A proline sitting in a loop, between a glycine and an arginine, is the landmark of this site on an archaeal YjbQ family protein. The site also takes in a nearby strand bearing a tyrosine, and the binder is a 115-residue nanobody. All structures and binding outcomes here are computed predictions, not experimental findings.

Target sequence: MKVYFDDIYVSTARQFELVDITDQVEQIVEKSGIKNGICLIFVAHSTAAIVANEHERGLMEDILTKIKEFTEPSRSWKHNLIDDNAHAHLGATFLGAERVFPVREGKLVRGTWQNIFLVELDGPRSERHITVEILGE

Starting nanobody: QVQLVESGGGLVQAGGSLRLSCAASGFALSKASTAWYRQAPGKEREWVAAIFLTGGIPKYADSVKGRFTISRDNAKNTVYLQMNSLKPEDTAVYYCYVDGRKRYWGQGTQVTVSA

Structure prediction before any mutation:
Amino acid sequence: MKVYFDDIYVSTARQFELVDITDQVEQIVEKSGIKNGICLIFVAHSTAAIVANEHERGLMEDILTKIKEFTEPSRSWKHNLIDDNAHAHLGATFLGAERVFPVREGKLVRGTWQNIFLVELDGPRSERHITVEILGE
Amino acid sequence: QVQLVESGGGLVQAGGSLRLSCAASGFALSKASTAWYRQAPGKEREWVAAIFLTGGIPKYADSVKGRFTISRDNAKNTVYLQMNSLKPEDTAVYYCYVDGRKRYWGQGTQVTVSA
């Protein structure tokens, strides 16, 4: 049983943003030398999330539109008595801080149209940190 | 009181160079991630370059890789952006940004690149 860690750092420019990290995750899987196991993609921020879906400009805009709708940034949230980003905490809670993908024959197992995104909910941020952990043989 | 003061902007011909400076007071730049963002008229603000708090590693937007260099002088509490091989599309107001426990913006410095 081997454990391999690596990190992805990204900068974001907008309040809500999808950053495609698929290629970086695939490069980390290849670099790990692990052939069969699991790959955890985790963002260590309470105001960001990890999701997986199609990298298509219209869909990516639709995803952000729905996120803005259900997090309701303009609503009088109780957290906003001490901060200004309750919507981002809510988004992170419901979207999730992580995704897990299989690794098989040294490759990340995903659908052809299934890319991996950091979801920025509280941008701009100059340093978002994503941990990639691969566990296997 | 935290202040970020940008300087070094101006008018330059395409292919030329400028060096932007951002002097901080009231806060140590070594304790936060620092970055440059830019905004052209009628466009959304975009990230240009950053020095991450973790490891002090510089990162660049694809549009400026190989042309721009970000650096920090902790003794002077100043972050720099060396801009080489400037293009007209680099024309924008450039903002210094500190992203730590609190987030601070400078007031911006204009860079204009003529054809």

Numbering runs sequentially along each chain, with no antibody scheme. The proline is target P124, and binder Y37, R45, Y97 and W105 initially gather around it. CDR3 engages the surrounding loop, while CDR2 reaches target Y9 and E127. This nanobody is the first working design.

Suppose someone swaps in S33G. Would that be an upgrade for binding?

Prediction: No, a downgrade. Binder S33, in CDR1, hydrogen-bonds to target E127, and the glycine variant has no reliable modelled placement. In this sequence context, the serine's bond may help hold the nanobody in position.

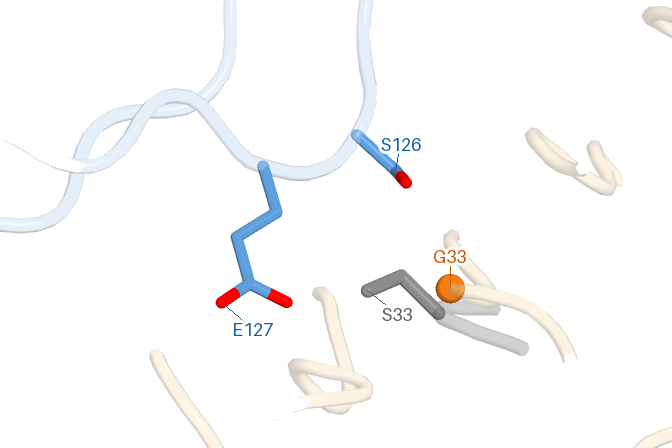
S33G near target S126 and E127, with the old side chain gray, the new one orange and target residues blue. Throughout, dashed lines are the polar contacts of just the one model drawn; the text follows the consensus of the predictions, so the two can differ.

Should we expect L53V/T54G/V98I/D99T to boost binding?

Prediction: Yes, a boost is likely. In CDR3, T99 gives up the aspartate's salt bridge to target R125 but still rests against it, keeps the hydrogen bonds to target S126, and adds one through its own backbone. Neighboring I98 only grazes that serine. In CDR2, positions 53 and 54 lose their bonds to target E127, and G54 trades packing against target Y9 for a backbone hydrogen bond.

Binder S33 also gains a backbone bond to target S126, and binder A35 settles against the same residue. A closer main-chain fit may explain the gain, though no single substitution can take the credit. This becomes the working design.

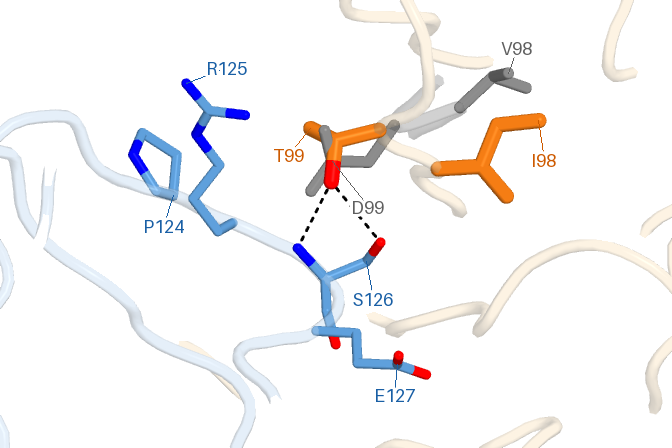
D99T and V98I beside target P124 through E127.

How should S33G/F52D/K59S/I98V compare with the working design?

Prediction: Likely much impaired. In CDR2, F52 normally lies across target Y9, V10, S11 and E127, while binder K59 hydrogen-bonds to target Y9 and Q24. The variant finds no convincing pose, plausibly because a small charged aspartate cannot replace a broad aromatic surface, though the other substitutions may contribute.

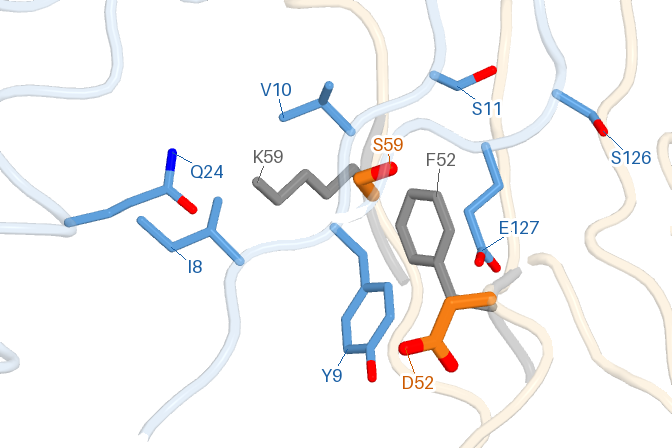
F52D and K59S laid onto the earlier pose, near target Y9, V10, S11 and Q24.

Would swapping in G56T/Y97N/T99K/R103K be an upgrade?

Prediction: No, a large downgrade. Much of CDR3's grip changes at once: Y97 covers target P124 and R125, T99 bonds to target S126, and R103 forms a salt bridge with target D122. No dependable complex emerges. Losing the ring and putting a lysine near target R125 could both hurt.

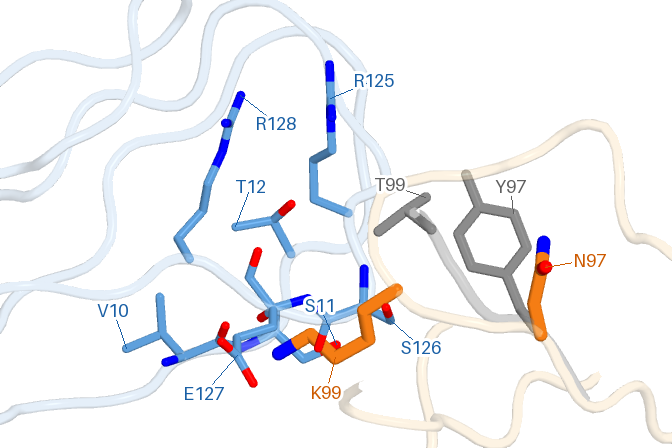
T99K and Y97N laid onto the earlier pose, near target R125, S126 and E127.

Is G56R likely to boost binding?

Prediction: No, expect a decline. Binder G56, in CDR2, hardly reaches target Y9, whereas arginine packs against it and makes a hydrogen bond. However, binder W47 loses its bond to target S11, and binder F52 loses its packing against target S11 and E127. The new contact seems to come at the expense of more useful ones.

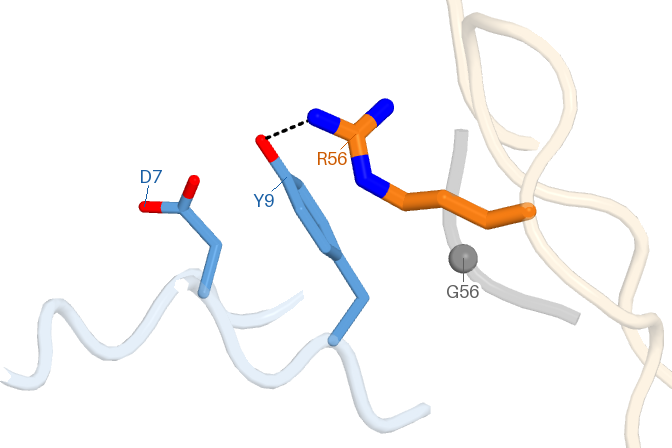
G56R beside target D7 and Y9.

What is the expected outcome of A50D/G54N/G56A/Y97L?

Prediction: Binding is likely far weaker. Leucine lacks the ring and hydroxyl of binder Y97, which covers target P124 and bonds to its backbone. CDR2 also loses two flexible glycines and gains a charge near target S11 and S126. With no trustworthy pose, these possible causes cannot be separated.

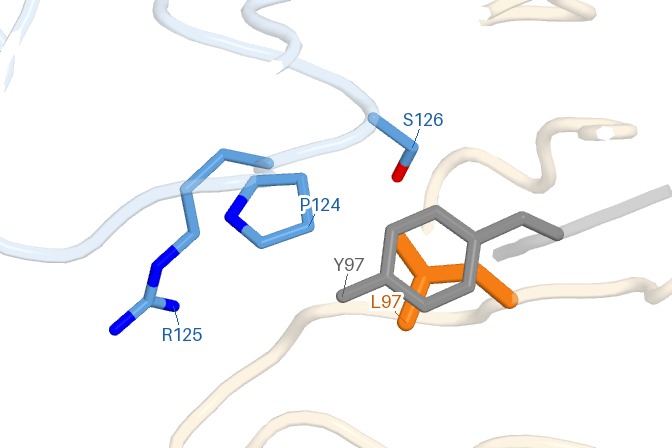
Y97L beside target P124, R125 and S126.

Suppose F52L/V53S/G55R/Y97R goes in. Is that an upgrade?

Prediction: No, a steep downgrade. The variant removes the aromatic rings that meet target Y9 and P124, and its placement becomes uncertain. Arginine at binder position 97 might also repel target R125, although none of these substitutions is tested alone.

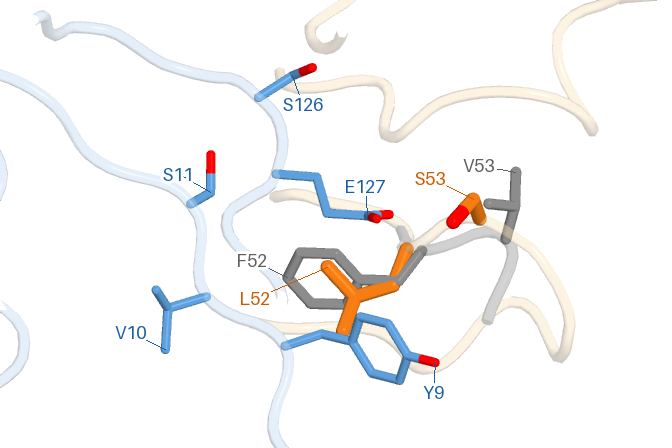
F52L and V53S laid onto the earlier pose, near target Y9, V10, S11 and E127.

Should we expect a boost from S33T/A35Q/T99L/R103H?

Prediction: No, expect a sharp decline. Small binder residues S33, A35 and T99 all meet target S126, so larger replacements may crowd it. Histidine, shorter and mostly neutral, is also unlikely to preserve binder R103's salt bridge to target D122. No clear binding arrangement remains.

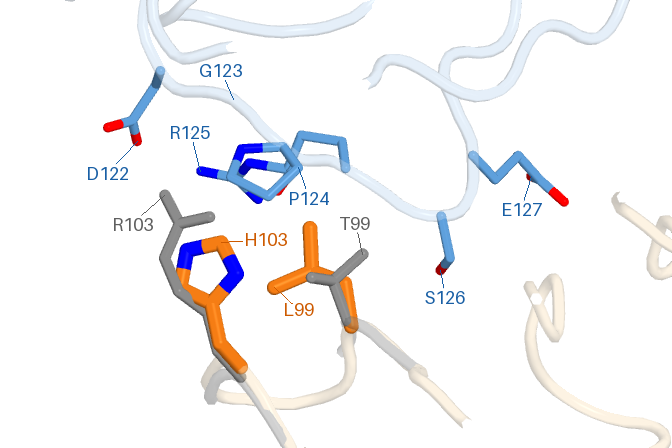
R103H and T99L laid onto the earlier pose, along target D122 through E127.

Where should S33T/G54S/I98V/T99E stand relative to the working design?

Prediction: Likely far behind. Binder S33 and T99, both hydrogen-bonded to target S126, change together with the glycine that bonds to target Y9. The variant cannot be placed reliably, perhaps because added bulk disrupts the close approach to the target loop.

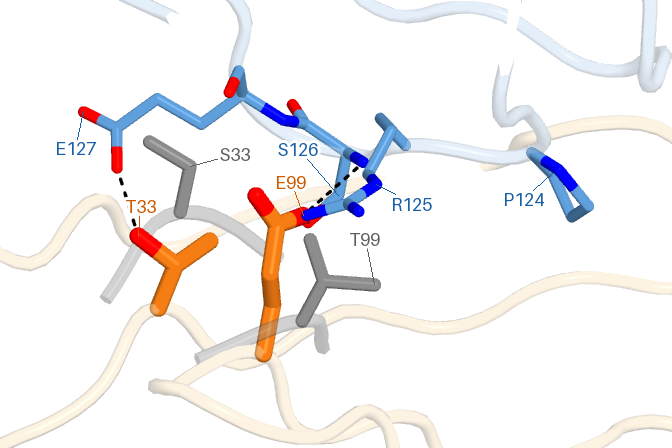
T99E and S33T beside target P124 through E127.

Would G54S alone be an upgrade?

Prediction: No, more of a wash. Serine keeps the backbone bond to target Y9, adds packing there and hydrogen-bonds to target E127, while binder W47 loses its contact with target A13. The extra contacts bring no evident net benefit, and the working design keeps glycine.

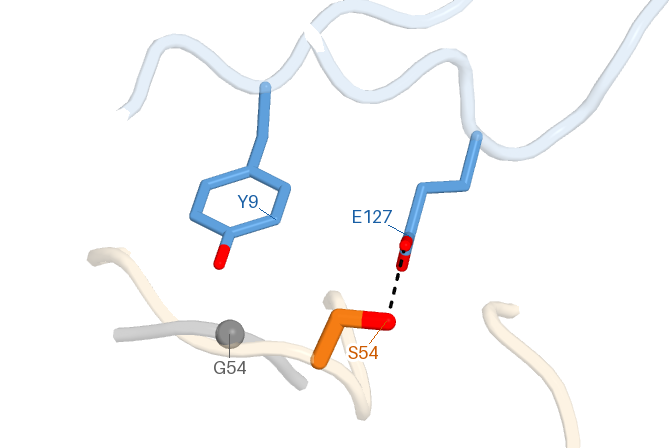
G54S with target Y9 and E127.

Should S33G/G54Q/G55P/G56A boost binding?

Prediction: No, expect a large drop. Alongside the CDR1 change, this replaces the whole run of CDR2 glycines beside target Y9, and no credible pose results. Glycine allows backbone angles that other residues, especially proline, resist, so the turn may no longer take the shape it needs.

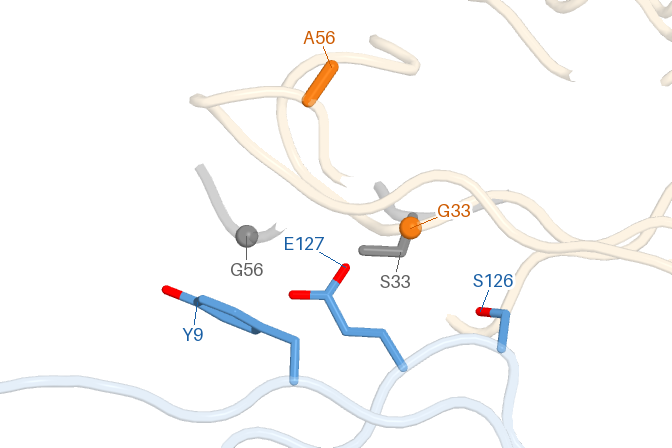
S33G and G56A with target Y9, S126 and E127.

How is T99E alone expected to fare?

Prediction: Binding is likely badly impaired. Binder T99 leans on target R125 and hydrogen-bonds to target S126, but with glutamate there is no well-defined complex. An acid near an arginine looks attractive, and the starting aspartate does make that salt bridge, so glutamate's extra length is a likelier problem than its charge.

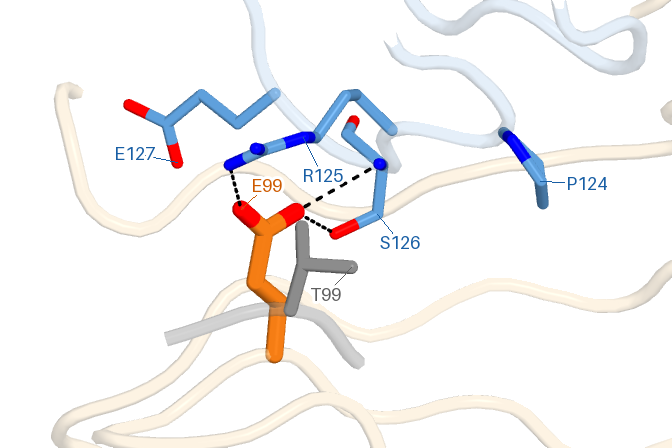
T99E beside target P124 through E127.

Suppose someone introduces S33N/A35V/G56Y/K59R. Would binding improve?

Prediction: No, a major downgrade. Every replacement is larger, with binder positions 33 and 35 facing target S126 and binder positions 56 and 59 near target Y9. Crowding is a reasonable guess, but the pose is too uncertain to confirm it.

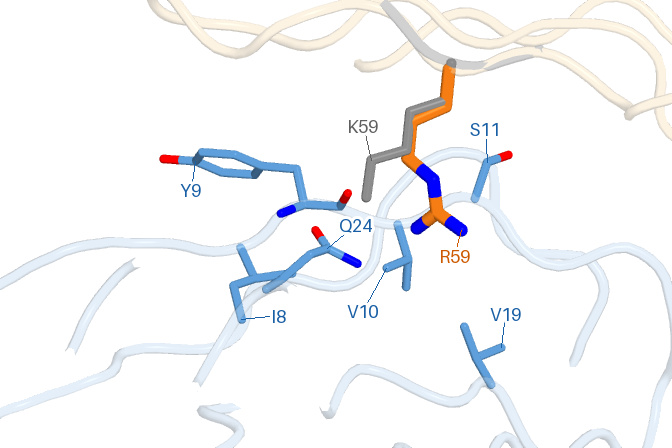
K59R laid onto the earlier pose, near target Y9 and Q24.

Should we expect S33G to boost binding in the current working design?

Prediction: Yes, a boost is likely. Glycine loses the serine's side-chain contacts with target E127, but its backbone now bonds to both target S126 and E127. Binder V53 and G54 also gain backbone bonds to that glutamate, while binder Y37 lets go of target P124 and binder K59 of target Q24.

The same substitution is unfavorable in the starting nanobody, so its effect depends on the L53V/T54G/V98I/D99T background. Those changes may let main-chain bonds take over from the serine. S33G joins the working design.

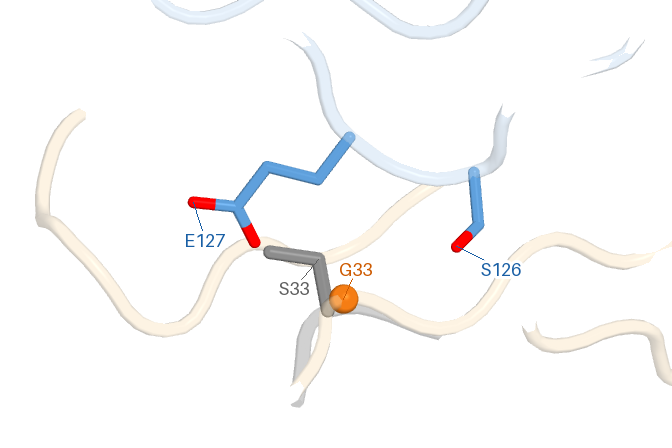
S33G beside target S126 and E127.

What outcome should we expect from G55T?

Prediction: Likely a severe loss of binding. Binder G55, in CDR2, only brushes target Y9, yet threonine leaves the nanobody without a settled pose. Direct contacts do not explain this. A branched side chain may be incompatible with the turn.

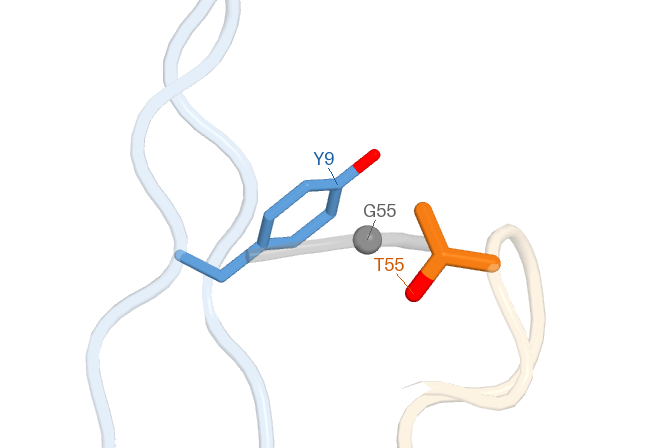
G55T near target Y9.

Would swapping in A32S be an upgrade?

Prediction: Yes, an upgrade. Binder A32, in CDR1, makes glancing contact with target E127, and serine only skims target S126 and E127. The contacts offer little explanation, though a hydroxyl may suit these polar surroundings. The substitution is kept.

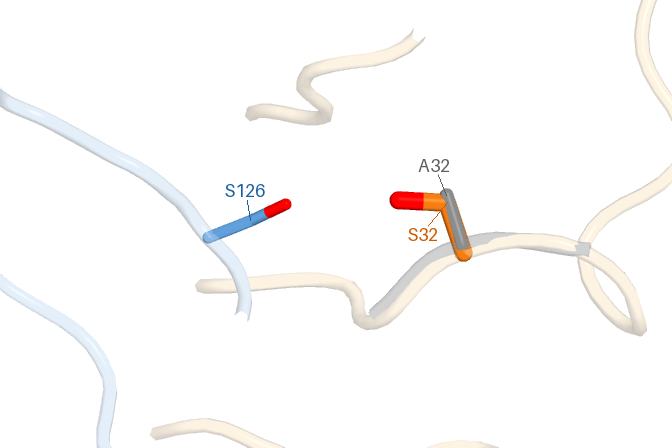
A32S near target S126.

The best design overall carries A32S/S33G/L53V/T54G/V98I/D99T. It is predicted to bind far better than the starting nanobody, with moderate confidence in the modelled interface.

Final sequence: QVQLVESGGGLVQAGGSLRLSCAASGFALSKSGTAWYRQAPGKEREWVAAIFVGGGIPKYADSVKGRFTISRDNAKNTVYLQMNSLKPEDTAVYYCYITGRKRYWGQGTQVTVSA

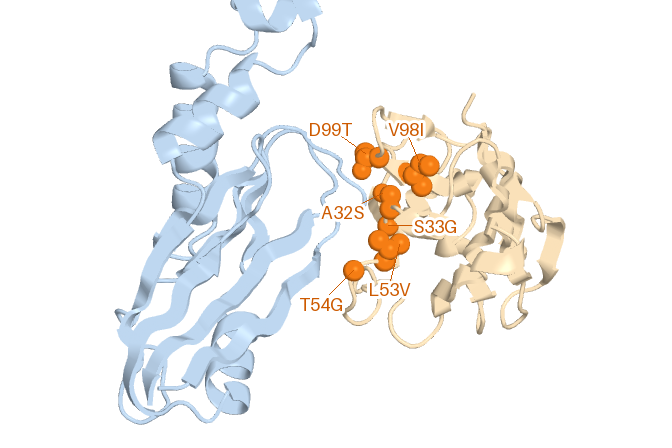
The whole final complex, with the target pale blue, the binder pale orange and side chains that differ from the start as orange spheres.

For this target, the predictions favor a binder that brings its backbone close to target S126 and E127. That means a compact, polar threonine at binder position 99, serine at 32, and glycine at 33 once V53, G54, I98 and T99 are in place. Around them, the favored designs retain aromatic side chains: binder F52 across target Y9 to S11, binder Y97 on target P124 and R125, and framework Y37 and W47 along target S11 to A13. Binder R103 supplies a long, positive partner for target D122.

The predictions argue against long side chains at binder position 99 and against combinations that remove F52 or Y97 or enlarge positions 33 and 35. In CDR2, position 54 tolerates serine, but 55 and 56 fare best as glycine, even where a larger residue offers new contacts.